Interviewer: The target is a bacterial acylphosphatase: MNESVRLTAWVRGRVQGVGFRWYTRANALRIGELAGFASNLEDGRVQVVAEGPKVGCEELLAWLRTGDTPGRVDGVTEIWDTPRGGYDSFEIR

The starting antibody Fv, numbered sequentially along each chain: VH: EVQLVESGGGLVQPKGSLKLSCAASGFNFSETSMNWVRQAPGKGLEWVARIETSFKNYVTYYADSVKDRFTISRDDSQSMLYLQMNNLKTEDTAMYYCVRYPFPYWGQGTSVTVSS VL: DIQMTQSPASLSASVGETVTITCRASGNINDLLAWFQQKQGKSPQLLVYNAKSLADGVPSRFSGSGSGTQYSLKINSLQPEDFGSYYCQHPGSTSLTFGGGTKLEIK

The two are predicted to dock like this:
Amino acid sequence: MNESVRLTAWVRGRVQGVGFRWYTRANALRIGELAGFASNLEDGRVQVVAEGPKVGCEELLAWLRTGDTPGRVDGVTEIWDTPRGGYDSFEIR
Amino acid sequence: EVQLVESGGGLVQPKGSLKLSCAASGFNFSETSMNWVRQAPGKGLEWVARIETSFKNYVTYYADSVKDRFTISRDDSQSMLYLQMNNLKTEDTAMYYCVRYPFPYWGQGTSVTVSS
Amino acid sequence: DIQMTQSPASLSASVGETVTITCRASGNINDLLAWFQQKQGKSPQLLVYNAKSLADGVPSRFSGSGSGTQYSLKINSLQPEDFGSYYCQHPGSTSLTFGGGTKLEIK
Repeated sequence: MNESVRLTAWVRGRVQGVGFRWYTRANALRIGELAGFASNLEDGRVQVVAEGPKVGCEELLAWLRTGDTPGRVDGVTEIWDTPRGGYDSFEIR
Repeated sequence: EVQLVESGGGLVQPKGSLKLSCAASGFNFSETSMNWVRQAPGKGLEWVARIETSFKNYVTYYADSVKDRFTISRDDSQSMLYLQMNNLKTEDTAMYYCVRYPFPYWGQGTSVTVSS
Repeated sequence: DIQMTQSPASLSASVGETVTITCRASGNINDLLAWFQQKQGKSPQLLVYNAKSLADGVPSRFSGSGSGTQYSLKINSLQPEDFGSYYCQHPGSTSLTFGGGTKLEIK
């Protein structure tokens, strides 16, 4: 039983315009107890921020790396931090 | 390249048992939530059961209509999904589909007929 | 649990017509809704995901719309190959929820 954590992931590849953010949100809602967002960055990456139980954030990260995602994921860089709060759901930004 | 191939359907008498299988390939099965969905002849789609991944300790969920009679299971090393169906009833007659989530793909289905 | 109410249950239309199928959710589903087409004897095929996005290979005469609790699938300029059944679907945290379906028959 772990306290809440903050995952920030940057996903590169063919990940914009292919439904990636929407399926990331669907997966976060399936996992449950995750709040945050997925956002397109100007350089073509998608930023994913998730706060919640570490096991849930790890599940989401595994899916981003190796799950059956739309488009093509070429790599994921992540950092872990303490939660900042301020999210009441998982959104597309 | 994604494939879901269901098998194990057939004709069975009421109160009998049957085990369905679904062979998966072309995607990372072990990190994918898996479902069974059925469709009675001429009727709509009805969700039957879900099994989660190891991240959620393989937790299972069932529709009320099949609870305590059906058992969903998976073997990640062989990329196989199963549905053990016990105490079958005529209303269980349907095409049974193996379905992944959240990026949906459906198999072709396997037919189960429960008839005296 | 979210319930999906799909209408109409059946629909007849001529080639070239425009038809609309609707789904109403019992609570806000925030665009987490898909549309599937099922032709006779086949498994369902994805048409639209996240309420409005067309799946790869789906003709542009299909479109999804709506928000909150009300969603629609529109088929412009109906073609003979469009006949079949259509289902909306909402994935919940523990289950999949389907609308009751719409049988689309071409006159």

Designer: All structures and binding effects here are computed, not measured, and may be mistaken.

Interviewer: The first step is D to N at position 31 of VL. Does the binder attach better than before?

Designer: No, it is predicted to attach about as before. Neither side chain makes steady contact with the target, so the charge here seems unimportant. The starting design remains the template.

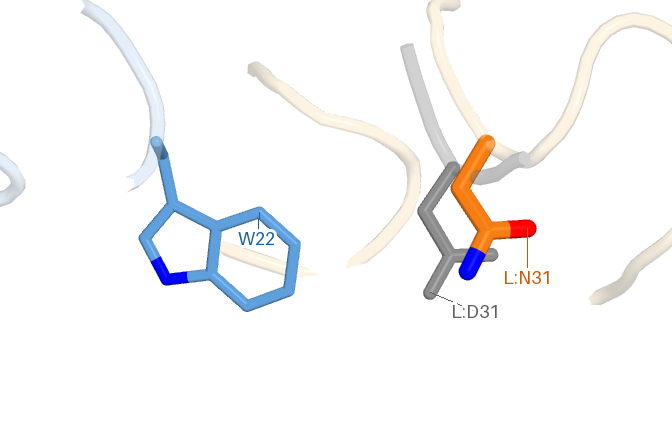
VL D to N at position 31 near target W22, with the old side chain gray, the new one orange and target residues blue. In every panel, a dashed line is a polar contact in that particular model; the discussion ignores those that don't recur across predictions.

Interviewer: Does F to L at position 103 of VH make it stick better?

Designer: Yes, predicted binding improves. In CDR-H3, F103 rests against target Y23. Leucine keeps that contact and adds target D68 and P70, perhaps because a branched side chain fits between helix and loop better than a flat ring. L103 joins the template.

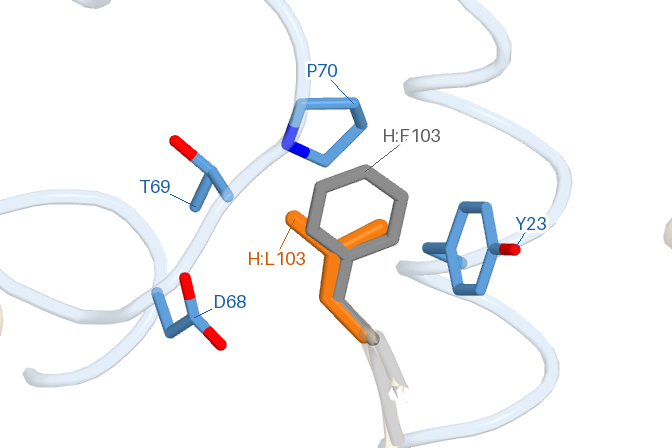
VH F to L at position 103, with target Y23, D68, T69 and P70.

Interviewer: Would it bind better or worse after E to Y at position 31 of VH?

Designer: Better, in the prediction. E31 hydrogen-bonds to target T66, whereas tyrosine lies across target A62, T66 and G67. These small residues plausibly leave room for a ring. VH Y101 also picks up a hydrogen bond to the backbone of target A26. Y31 is carried forward.

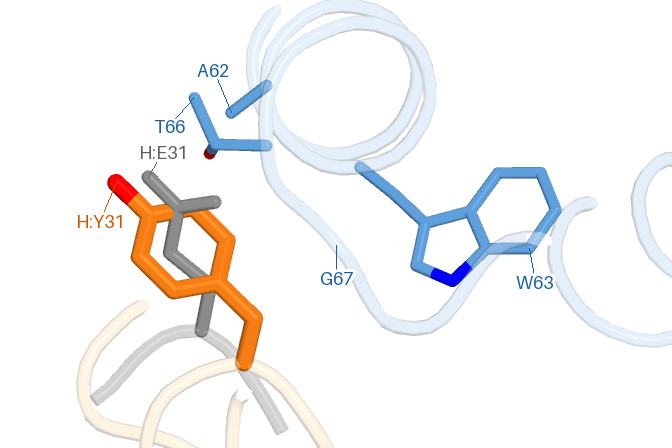
VH E to Y at position 31, with target A62, W63, T66 and G67.

Interviewer: S to H at position 33 of VH: gain, loss or wash?

Designer: A large predicted loss. The small serine sits against target R30, and with histidine no reliable bound arrangement emerges. Crowding is a reasonable guess, though there are no new contacts to check it against. S33 stays.

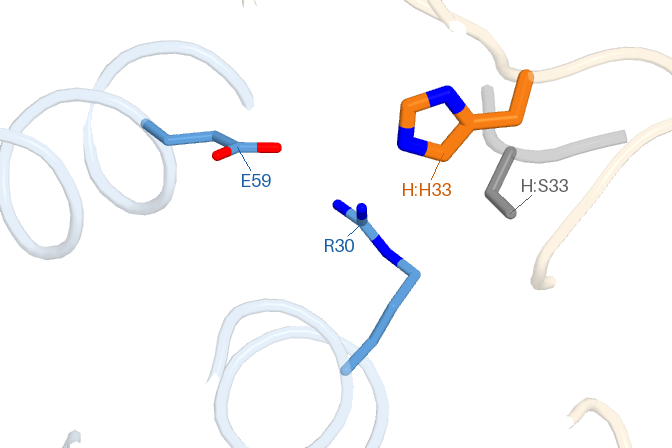
VH S to H at position 33, with target R30 and E59.

Interviewer: Does N to Q at position 30 of VL increase binding?

Designer: No, computed binding stays about the same. This CDR-L1 residue hydrogen-bonds to target R25 through its own backbone, which glutamine does equally well. The template keeps N30.

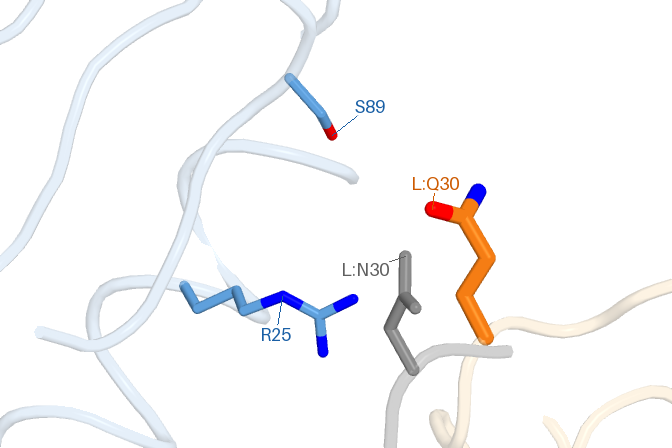
VL N to Q at position 30, with target R25 and S89.

Interviewer: Consider R to W at position 50 of VH. Does it raise, lower or preserve binding?

Designer: It lowers predicted binding. The arginine only grazes target R30. Tryptophan presses against it, but VH S33 loses its own contact there, suggesting that the ring disturbs an existing fit. VL Y49 gains a hydrogen bond to the backbone of target G19, apparently too little to compensate. VH R50 remains.

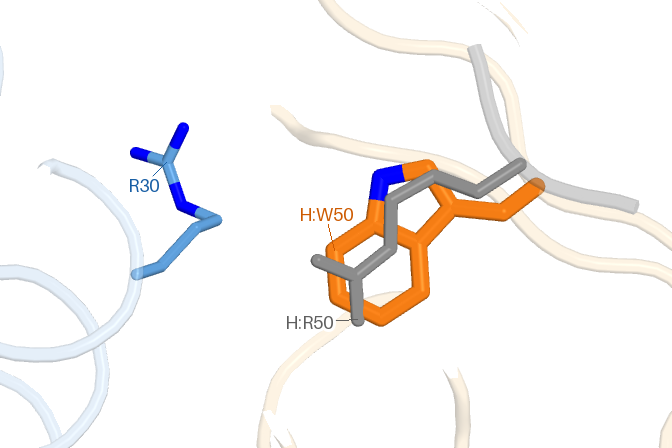
VH R to W at position 50, with target R30.

Interviewer: After S to P at position 93 of VL, does the binder attach better?

Designer: Yes, it is expected to attach better. Both residues just brush target L29 and R30, so the contacts do not explain it. Proline restricts the backbone and might hold CDR-L3 in a useful shape. P93 enters the template.

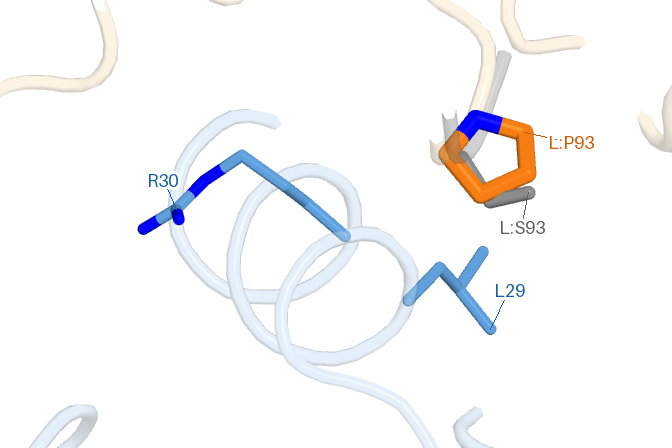
VL S to P at position 93, with target L29 and R30.

Interviewer: This step combines T to S at position 32 and P to T at position 102 of VH with L to I at position 32 of VL. Does it stick better?

Designer: No, predicted binding is much worse. VH S32 gains a hydrogen bond to target D68. VH T102 gains one to target N27, but gives up proline's contacts with target W22 and A26. VL I32 loses those same two partners, and VH Y101 also leaves target A26. Poorer coverage of this helix may outweigh the new bonds, though no mutation can be blamed individually. None is kept.

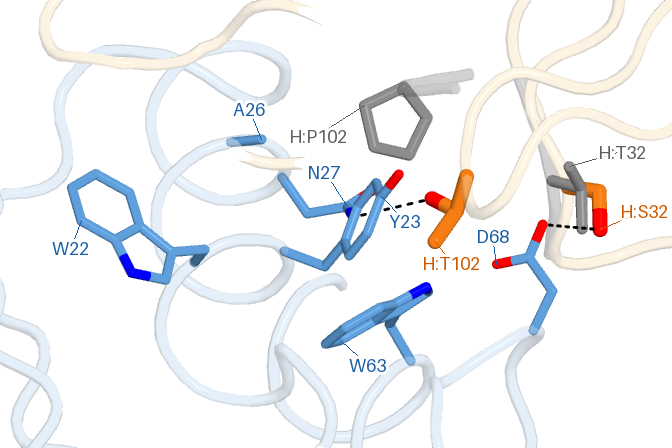
VH P to T at position 102 and T to S at position 32, with target W22, Y23, A26, N27, W63 and D68.

Interviewer: Better or worse after K to R at position 56 of VH?

Designer: Neither, the prediction is similar. Lysine touches target I31 and hydrogen-bonds to its backbone. Arginine bonds to the backbone of target R30 instead and contacts target E59, but brings its positive charge close to that of R30. These effects may cancel. K56 stays.

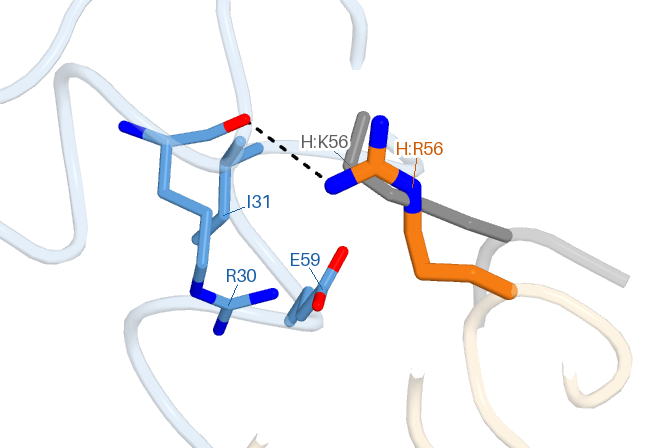
VH K to R at position 56, with target R30, I31 and E59.

Interviewer: Gain, loss or wash for N to R at position 50 of VL?

Designer: A heavy predicted loss. This CDR-L2 asparagine both nestles against target W22 and hydrogen-bonds to it. Arginine yields no dependable model of the complex; it may be too long or too charged for the spot. N50 is retained.

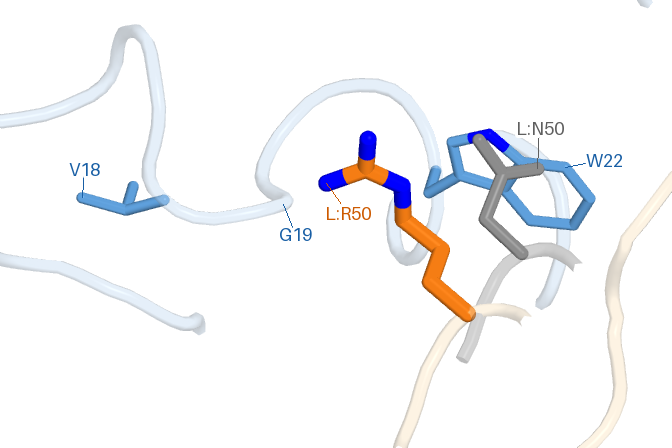
VL N to R at position 50, with target V18, G19 and W22.

Interviewer: Does N to Y at position 30 of VL increase binding?

Designer: No, modelled binding falls sharply. Tyrosine leans on target R25, but the backbone hydrogen bond disappears, and VL Y49 loses touch with target G19. Since glutamine keeps that bond, the bulky ring probably shifts the fit. The template is unchanged.

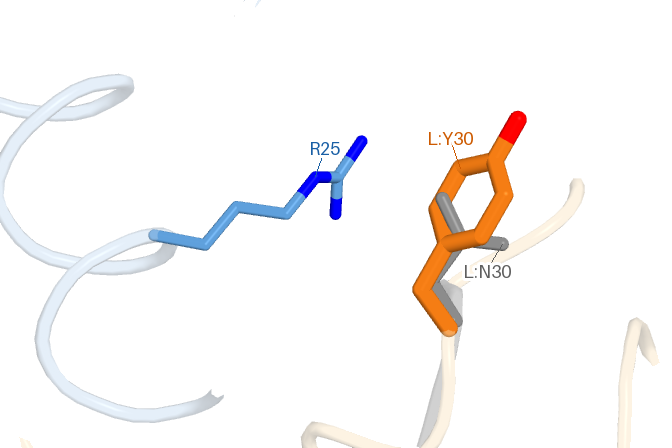
VL N to Y at position 30, with target R25 and the old binder laid onto the new pose.

Interviewer: Consider P to E at position 91 of VL. Does it raise, lower or preserve binding?

Designer: It greatly lowers predicted binding. Proline sits against target W22, while the glutamate variant has no trustworthy placement. Burying a negative charge beside that largely nonpolar ring would likely be costly. Glutamate is dropped.

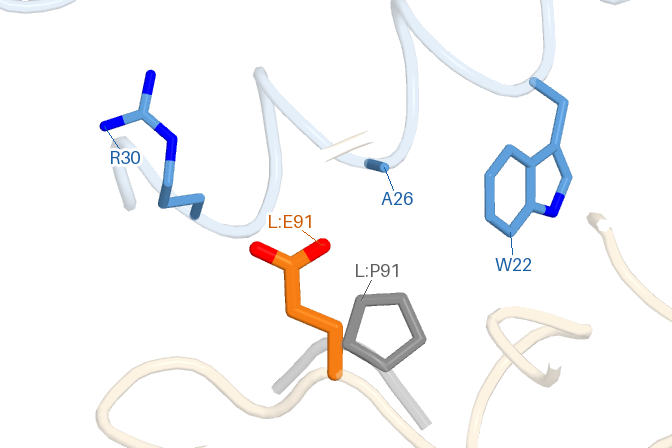
VL P to E at position 91, with target W22, A26 and R30 and the variant laid onto the earlier design's pose.

Interviewer: Now take N to T at position 28 of VH, with A to G at position 51 and P to L at position 91 of VL. Does it attach better?

Designer: Yes, the prediction has it attaching better. VH T28 still touches target T66, but trades a hydrogen bond to that residue's backbone for one from its own backbone to target D68. VL L91 keeps a nonpolar contact with target W22, and VL position 51 has no steady contact either way. Elsewhere, VH E52, P102 and L103 gain packing against target R30, N27 and T69 respectively, while VH Y101 again leaves target A26. The credit cannot be divided, and all three mutations join the template.

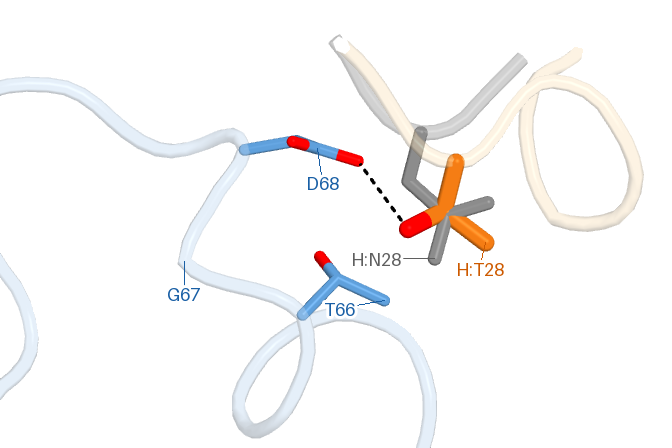
VH N to T at position 28, with target T66, G67 and D68.

Interviewer: Does P to W at position 104 of VH make it stick better?

Designer: No, it makes predicted binding far worse. Proline fits against target Y23, which tryptophan hardly reaches despite its size. VL L32 also loses target W22. The compact proline may help shape CDR-H3, and it stays.

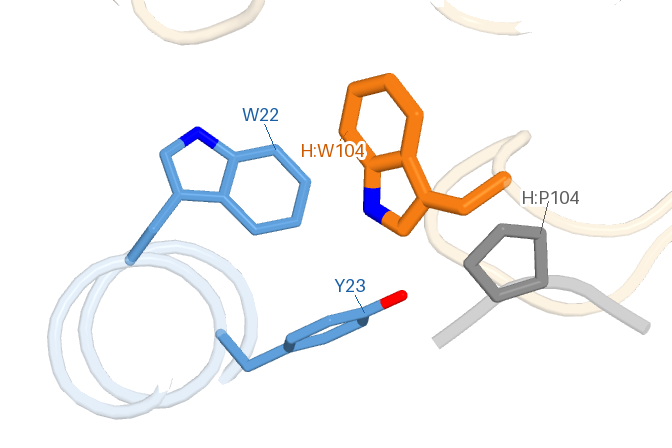
VH P to W at position 104, with target W22 and Y23.

Interviewer: Better or worse after N to S at position 30 of VL?

Designer: Neither, it is expected to be similar. Like asparagine and glutamine, serine preserves the backbone hydrogen bond to target R25, so the position seems tolerant of nonaromatic polar residues. N30 remains.

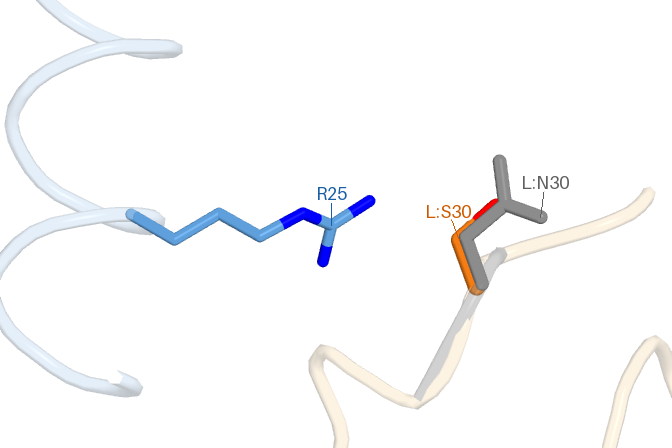
VL N to S at position 30, with target R25.

Interviewer: In VH, T to H at position 28, F to N at position 55 and K to F at position 56 come together. Gain, loss or wash?

Designer: A large computed loss. H28 hydrogen-bonds to the backbone of target T66 but forfeits the bond to target D68. N55 replaces a ring's packing across target E58, E59 and A62 with a hydrogen bond to E59. F56 touches target I31 and E59 but cannot make lysine's bond to the I31 backbone. Any of these exchanges could be responsible, and none is kept.

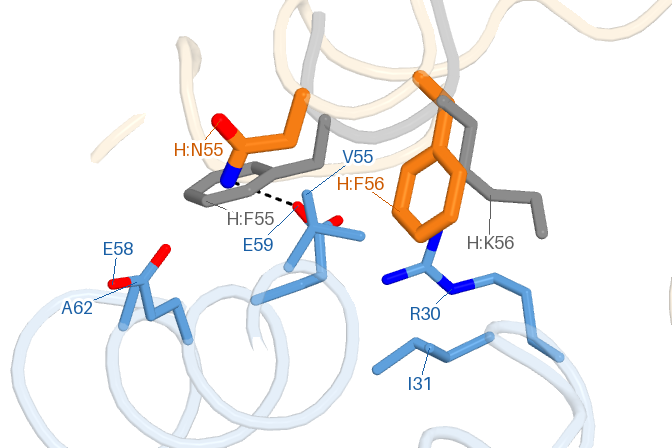
VH F to N at position 55 and K to F at position 56, with target R30, I31, V55, E58, E59 and A62.

Interviewer: Does L to K at position 32 of VL increase binding?

Designer: No, predicted binding drops steeply. Leucine covers target W22 and A26, whereas lysine contacts target L29 instead. VL N30 loses its backbone hydrogen bond to target R25, and VL D31 and L91 both lose target W22. A charge on this nonpolar patch seems to unsettle its neighbours. L32 stays.

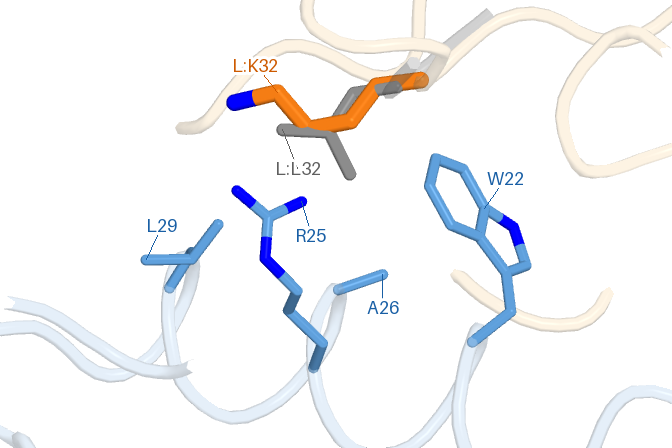
VL L to K at position 32, with target W22, R25, A26 and L29.

Interviewer: Which design is best overall?

Designer: The current template, predicted to bind far better than the start, with a confidently modelled interface. It carries VH T28, Y31 and L103, and VL G51, P91 replaced by leucine, and P93: VH: EVQLVESGGGLVQPKGSLKLSCAASGFTFSYTSMNWVRQAPGKGLEWVARIETSFKNYVTYYADSVKDRFTISRDDSQSMLYLQMNNLKTEDTAMYYCVRYPLPYWGQGTSVTVSS VL: DIQMTQSPASLSASVGETVTITCRASGNINDLLAWFQQKQGKSPQLLVYNGKSLADGVPSRFSGSGSGTQYSLKINSLQPEDFGSYYCQHLGPTSLTFGGGTKLEIK

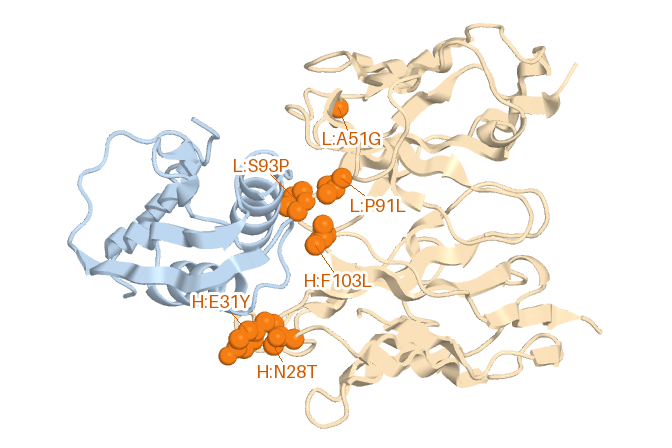
The final complex, with the target pale blue, the binder pale orange and side chains that differ from the start as orange spheres.

Interviewer: What does this target want from a binder?

Designer: The predictions favor close, uncharged packing around target W22 and Y23, supplied by VL L32, Y49, N50 and L91 and VH P102, L103 and P104. They favor rings at VH positions 31 and perhaps 55, over the helix bearing target A62, and proline at VL position 93. Target R30 is met by a small VH S33, packing from VH Y101 and a salt bridge with VH E52. Backbone hydrogen bonds from VL N30 to target R25 and VH T28 to target D68 complete the fit.

They disfavor charges at VL positions 32, 50 and 91, and bulky rings at VH positions 33, 50 and 104 or VL position 30. Combined mutations that trade packing for side-chain hydrogen bonds also fare poorly.